# Reading the interface of a minibinder for the mitomycin resistance protein

The target is the bacterial mitomycin resistance protein.

Target sequence: MLRVSDKRPCRLEDLPNIGKAIAGDLRSVGILNPEQLAEHEPLETFQALEPVMGHRHDPCVLYALMAVAHYLKCGEALPWWKFTTRGKELLQSTRN

Starting binder sequence: QSLKMRLAKRLMRKLIAAAEKEGFDIKEFLIFLHAYMREMLGSYDPDAPEEGSESLSPENQNKFGIFIEDYIKNNAPEDFEAVENA

In silico complex, binder last:
């Protein structure tokens, strides 16, 4: 049940894979809307969220941000679990 | 708040029972299910396992995601909407 708003995406919650909880976390680090979210790479945003999310800072958050970036770039709404291979590779490349 | 949590737990119980019937590794399924509830429905369970989805293979995450979406579509679309709107 991937949620996709059929209205123009004015709010973070209108984006696929982004619910109220993650939207609140994004706002707390200064990302208030989809345009601002698009200014950052998914990994950059994921890393900025760690202090505010604590235990909730799960790898699936990165996968969701990657799915949103894909949506903002080309309009295709995919669920976050389609990005797990790419996301795990990205995380592994930065673990050094 | 408490309504959303009660509705979320109702949906999760149905999904867990279906996953048991399918023969899935329930420990792994629960890790994924809590991630799903957080990301897709904004439902955070403070009693969820501390272990996150990093222990799950991409193959299992995809399998569990497809299973959950198919189950909801065919058996519990109203439950999903109720949690989402609560």
């Amino acid at each position: 049940m991937l949620r996709v708003s059929d209205k123009r995406p004015c709010r973070l919650e209108d984006l696929p894979n982004i619910g109220k909880a993650i939207a609140g976390d994004l706002r707390s680090v200064g990302i208030l809307n989809p345009e601002q979210l698009a200014e950052h790479e998914p990994l950059e945003t994921f890393q900025a969220l760690e202090p505010v999310m604590g235990h909730r800072h799960d790898p699936c958050v990165l996968y969701a941000l990657m799915a949103v970036a894909h949506y903002l770039k080309c309009g295709e709404a995919l669920p976050w679990w389609k990005f797990t291979t790419r996301g795990k590779e990205l995380l592994q490349s930065t673990r050094n | 708040q408490s309504l959303k949590m009660r509705l979320a737990k109702r949906l999760m119980r149905k999904l867990i029972a279906a996953a048991e019937k399918e023969g899935f590794d329930i420990k792994e399924f629960l890790i994924f299910l809590h991630a799903y509830m957080r990301e897709m429905l904004g439902s955070y369970d403070p009693d969820a396992p501390e272990e996150g989805s990093e222990s799950l293979s991409p193959e299992n995450q995809n399998k569990f995601g497809i299973f959950i979406e198919d189950y909801i579509k065919n058996n519990a679309p109203e439950d999903f909407e109720a949690v989402e709107n609560a």

All structures and outcomes here are computed predictions about the interface, not measurements.

## The binder's loop at positions 53 and 54

Ser53, in a binder loop, hydrogen-bonds to the target's Asp58 through both backbone and side chain. Suppose Ser53 to Ile were introduced. What would happen to binding?

It would likely improve greatly. The binder shifts, and Ile53 lies against the target's Cys60, Tyr63, Trp80 and Thr84. The binder's Arg38 gains a salt bridge to target Asp58, and its Glu54 no longer sits near that like charge. Covering a largely nonpolar patch and pairing charges better probably both help. This candidate becomes the parent sequence.

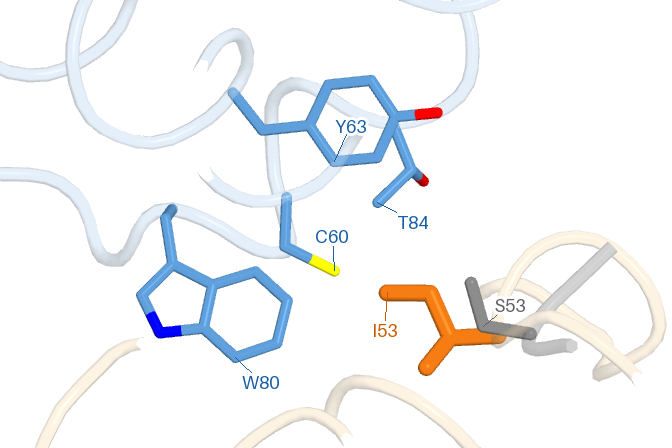
Ser53 (gray) to Ile (orange), with the old binder laid onto the new pose and target Cys60, Tyr63, Trp80 and Thr84 in blue. Here and below, any dashes link polar atoms that lie close in one sampled model; the description keeps to bonds found in a majority of the models.

Next door, the binder's Glu54 hydrogen-bonds to target Tyr63 and rests against both it and Lys88. How would Glu54 to Ser change engagement with the target?

It is predicted to weaken engagement sharply, and the binder can no longer be placed reliably. Serine may lack the reach and negative charge that suit this spot. The parent sequence stays.

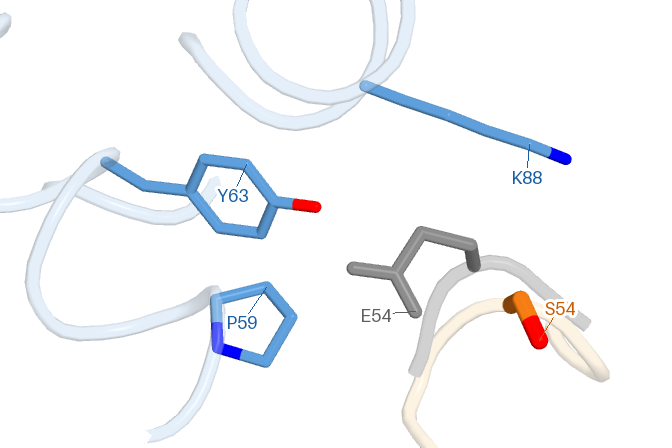
Glu54 to Ser, laid onto the parent's pose, with target Pro59, Tyr63 and Lys88.

Return to Ile53, against the target's Cys60, Tyr63, Trp80 and Thr84. Does Ile53 to Pro weaken or strengthen the association?

It strengthens the predicted association. Pro53 keeps only Cys60 and Trp80, so broader contact is not the explanation. Proline restricts the backbone and may hold the loop in a suitable shape while still offering a nonpolar surface. The replacement is carried forward.

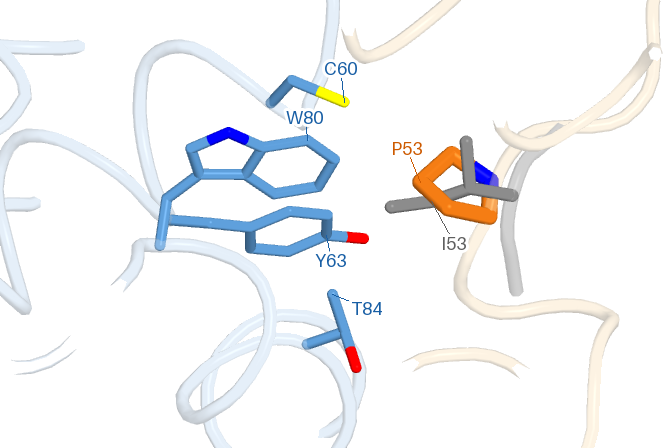
Ile53 to Pro, with target Cys60, Tyr63, Trp80 and Thr84.

## The second and third helices and the loop between them

Ala35, on the binder's second helix, just grazes the target's Cys60 and Trp80. Suppose we make the replacement Ala35 to Leu. What happens to binding?

It probably becomes much weaker. Leu35 meets Trp80, but the binder's Pro53 trades that tryptophan for target Thr84, and Glu54 loses its hold on target Tyr63. The larger side chain seems to crowd the loop out of place. Alanine stays.

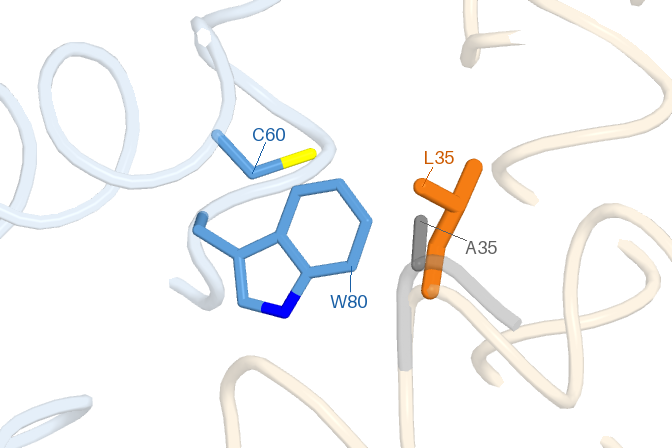
Ala35 to Leu, with target Cys60 and Trp80.

On the binder's third helix, Glu69 leans on target Trp81. How would Glu69 to Gln alter engagement?

Modelled engagement falls steeply. The binder adopts a different pose, with Gln69 against target Ile22. The contacts do not explain why so modest a chemical change moves the binder, and the candidate is set aside.

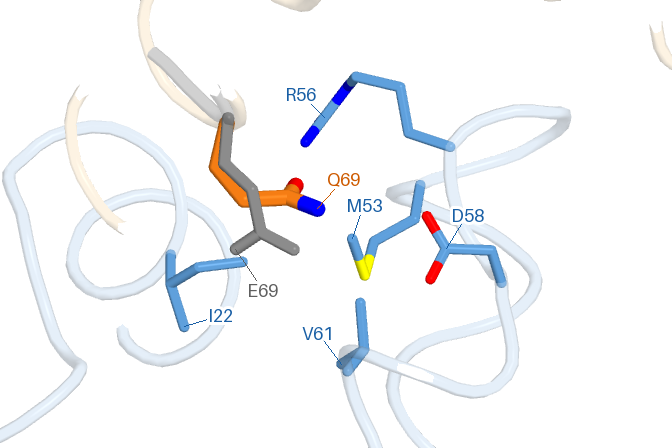
Glu69 to Gln, with the old binder laid onto the new pose near target Ile22, Met53, Arg56, Asp58 and Val61.

In the parent sequence, Glu54 still bonds to target Tyr63 and lies along Lys88. Does the Glu54 to Arg candidate associate more weakly or more strongly?

Far more weakly, by prediction, and no dependable bound arrangement emerges. Arginine is long, but would bring a positive charge near Lys88. Taken with serine, this suggests that the site favors an acid with enough reach. Glutamate is kept.

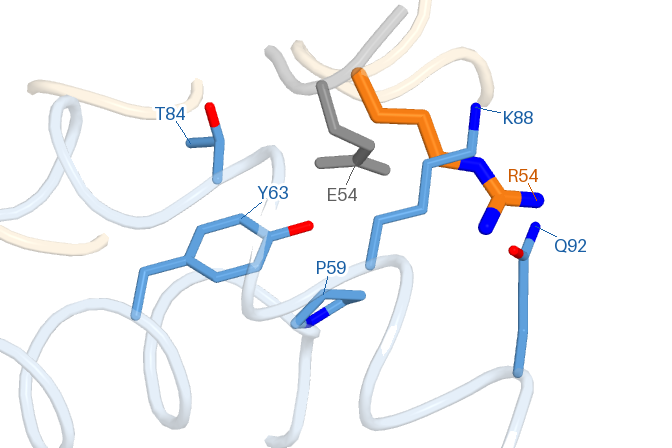
Glu54 to Arg, laid onto the parent's pose, with target Pro59, Tyr63, Thr84, Lys88 and Gln92.

The binder's loop residue Tyr44 rests against target Arg56. Suppose Tyr44 to Met were introduced. How would binding respond?

It would probably weaken. Met44 touches both His55 and Arg56 of the target, so the contacts alone do not account for the loss. A flexible chain may cost more to hold still on this surface. Tyrosine remains.

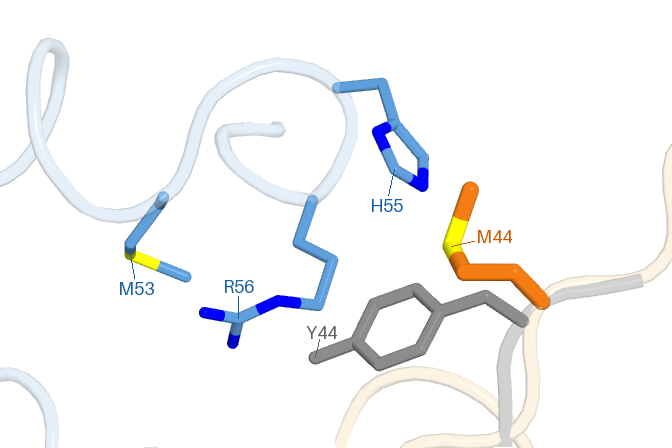
Tyr44 to Met, with target Met53, His55 and Arg56.

## Where the second helix faces the target's Cys60

The binder's Glu39 sits against target Cys60, Ala64 and Trp80. How would Glu39 to Arg change engagement?

It leaves computed engagement about the same. Arg39 forms a salt bridge with target Asp58 and touches Cys60, Val61 and Trp80. Either residue puts a charge beside mostly nonpolar neighbors, which may be why the new bridge brings no net gain. The parent sequence is unchanged.

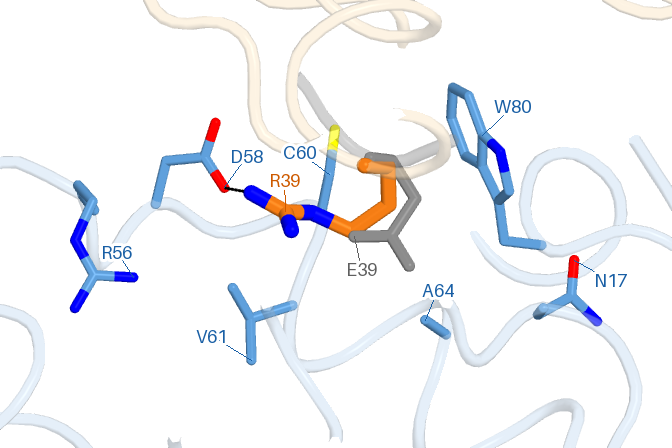
Glu39 to Arg, with target residues including Asp58, Cys60, Val61, Ala64 and Trp80.

Take the same glutamate, still against target Cys60, Ala64 and Trp80. Does Glu39 to Leu weaken or strengthen the association?

It is expected to strengthen it. Leu39 keeps those neighbors and adds the target's Ile22 and Val61. Nearby, the binder's Arg38 settles against target Arg56 and Asp58, while Tyr44 moves from target Arg56 to His55. Leucine probably suits this hydrophobic patch because it covers it without pulling a charge out of water. It joins the parent sequence.

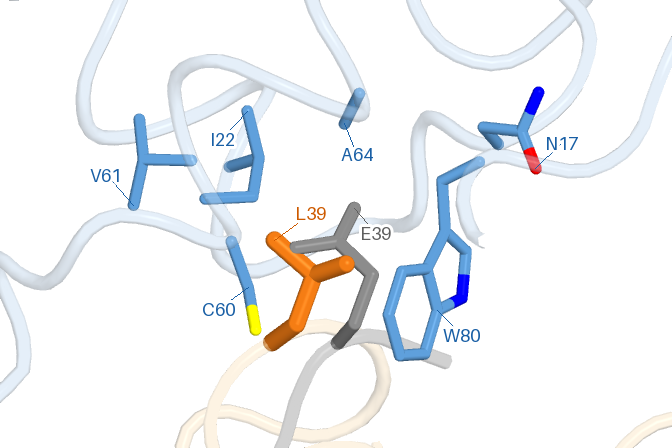
Glu39 to Leu, with target Asn17, Ile22, Cys60, Val61, Ala64 and Trp80.

## Around the target's Trp81, and the binder's first helix

Asn62, on the binder's third helix, hydrogen-bonds to target Trp81 and Lys82. Suppose we introduce Asn62 to Asp. What becomes of binding?

Probably little changes. Asp62 keeps the bond to Trp81 and forms a salt bridge with Lys82. One polar interaction replaces another, apparently of similar worth, and asparagine stays.

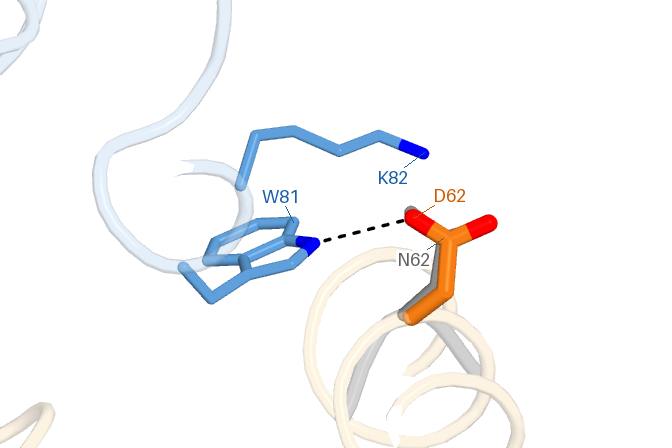
Asn62 to Asp, with target Trp81 and Lys82.

Arg10, on the binder's first helix, has no lasting contact with the target. How would Arg10 to Lys affect engagement?

Predicted engagement is essentially unchanged. Lys10 finds no regular partner either and preserves the charge, so the interface presumably has little to respond to. The replacement is not kept.

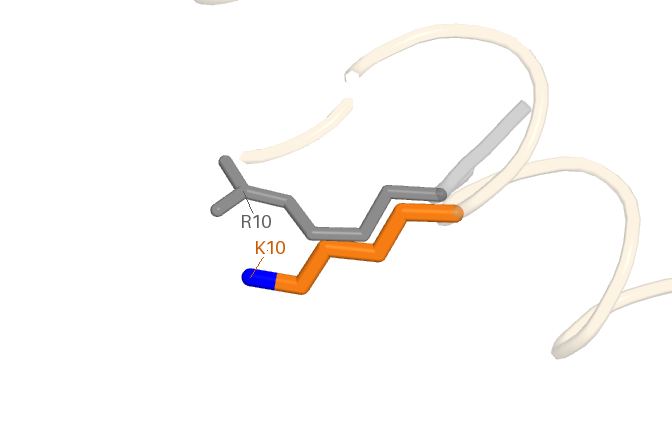
Arg10 to Lys, with no target residue close enough to be drawn.

Back on the third helix, the binder's Ile66 only brushes target Trp81. Does Ile66 to Glu loosen or tighten the association?

Neither, in the prediction. Glu66 brushes the same ring just as lightly. This position seems too marginal for a change from nonpolar to charged to matter, and the parent sequence keeps isoleucine.

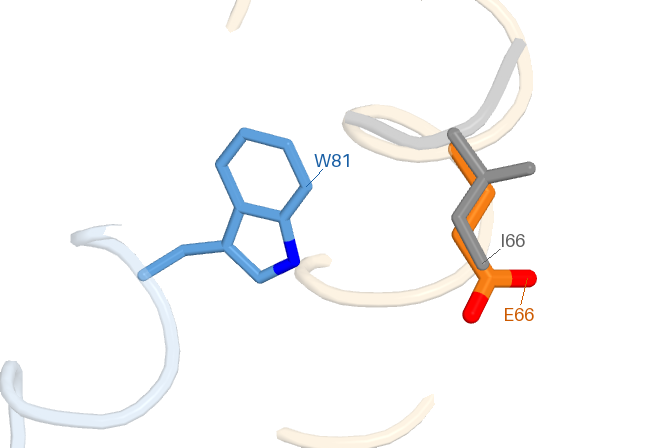
Ile66 to Glu, with target Trp81.

One helical turn along, Glu69 still lies against target Trp81. Suppose Glu69 to Lys were introduced. What would binding do?

It would likely stay about the same, although Lys69 makes no consistent contact with the target. Neither the negative charge nor the Trp81 contact appears essential here, so lost charge is a poor explanation for the glutamine result, which arises in an earlier parent sequence. Glu69 is retained.

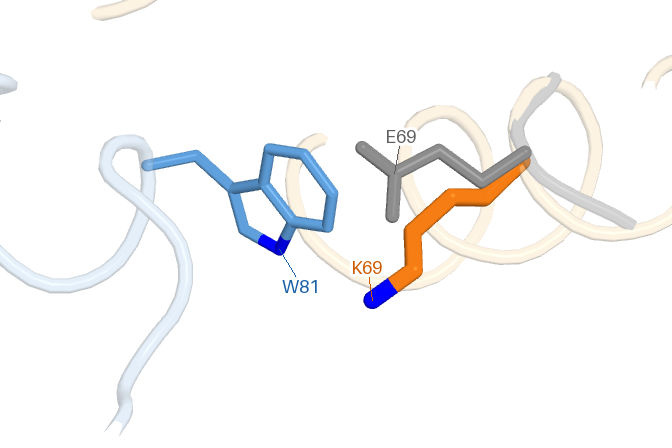
Glu69 to Lys, with target Trp81.

## Beside the target's His55, Lys20 and Asn17

The binder's Tyr44 now rests against target His55. How would Tyr44 to Leu change engagement?

Modelled engagement holds about level. Leu44 touches His55 and Arg56, just as methionine does, so an aromatic ring seems dispensable. Leucine's lower flexibility might explain why it is better tolerated, but the two candidates also have different parents. Tyrosine stays.

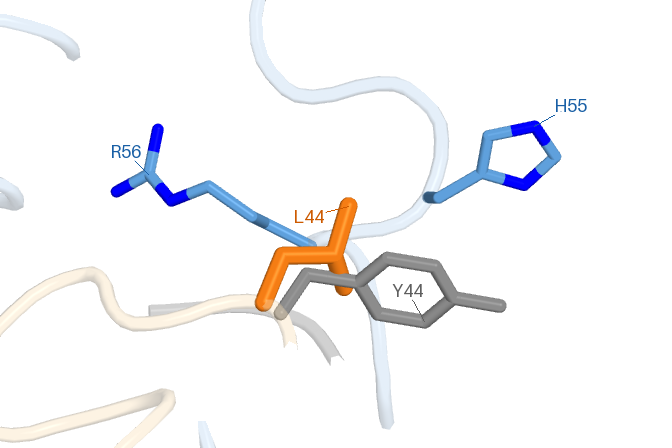
Tyr44 to Leu, with target His55 and Arg56.

Asn85, on the binder's fourth helix, hydrogen-bonds to target Lys20. Does the Asn85 to Glu candidate weaken or strengthen the association?

It is predicted to do neither. Glu85 lies along Lys20 and forms a salt bridge with it. Near the end of the chain, mobility and competition from water may limit what such a pair adds. The parent sequence stands.

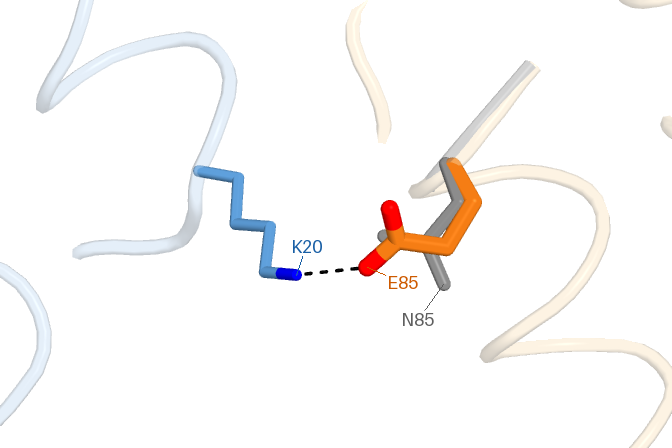
Asn85 to Glu, with target Lys20.

Met40, on the binder's second helix, contacts target Asn17. Suppose we make the replacement Met40 to Ile. What happens to binding?

Probably very little. Ile40 contacts the same asparagine, suggesting that either nonpolar shape serves. Methionine is kept.

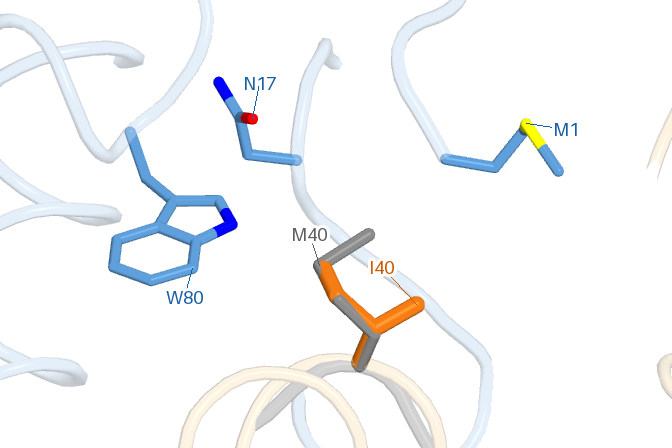
Met40 to Ile, with target Met1, Asn17 and Trp80.

## The interface as a whole

The best candidate carries Glu39 to Leu and Ser53 to Pro, and its predicted binding is far better than that of the starting binder.

Final binder sequence: QSLKMRLAKRLMRKLIAAAEKEGFDIKEFLIFLHAYMRLMLGSYDPDAPEEGPESLSPENQNKFGIFIEDYIKNNAPEDFEAVENA

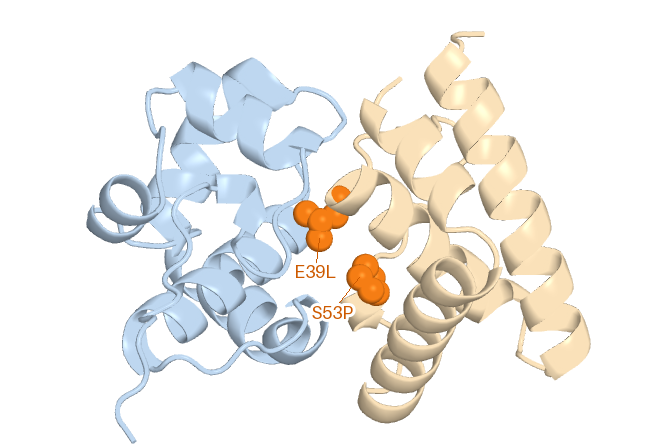
The final complex, with the target pale blue, the binder pale orange and the changed side chains, Leu39 and Pro53, as orange spheres.

What does this target want from a binder? The predictions favor nonpolar cover around its Cys60 and Trp80: leucine at binder position 39, and proline at 53, ahead of isoleucine and well ahead of serine. The binder's Phe32 and Tyr36 add aromatic contacts with target Trp80 and Trp81, though no replacement tests them. Beside this core, the predictions favor a small residue at 35 and glutamate at 54, facing target Tyr63 and Lys88.

Polar links complete the modelled interface, from binder Arg38 to target Asp58, Gln61 to Thr84, Asn62 to Trp81 and Lys82, and Glu84 and Asn85 to Lys20. New salt bridges from binder positions 39, 62 and 85 bring no clear predicted gain, and positions 10, 40 and 66 tolerate the replacements tried.

The changes to avoid, by these predictions, are leucine's bulk at 35, serine or arginine at 54, glutamine at 69 and, less severely, methionine at 44.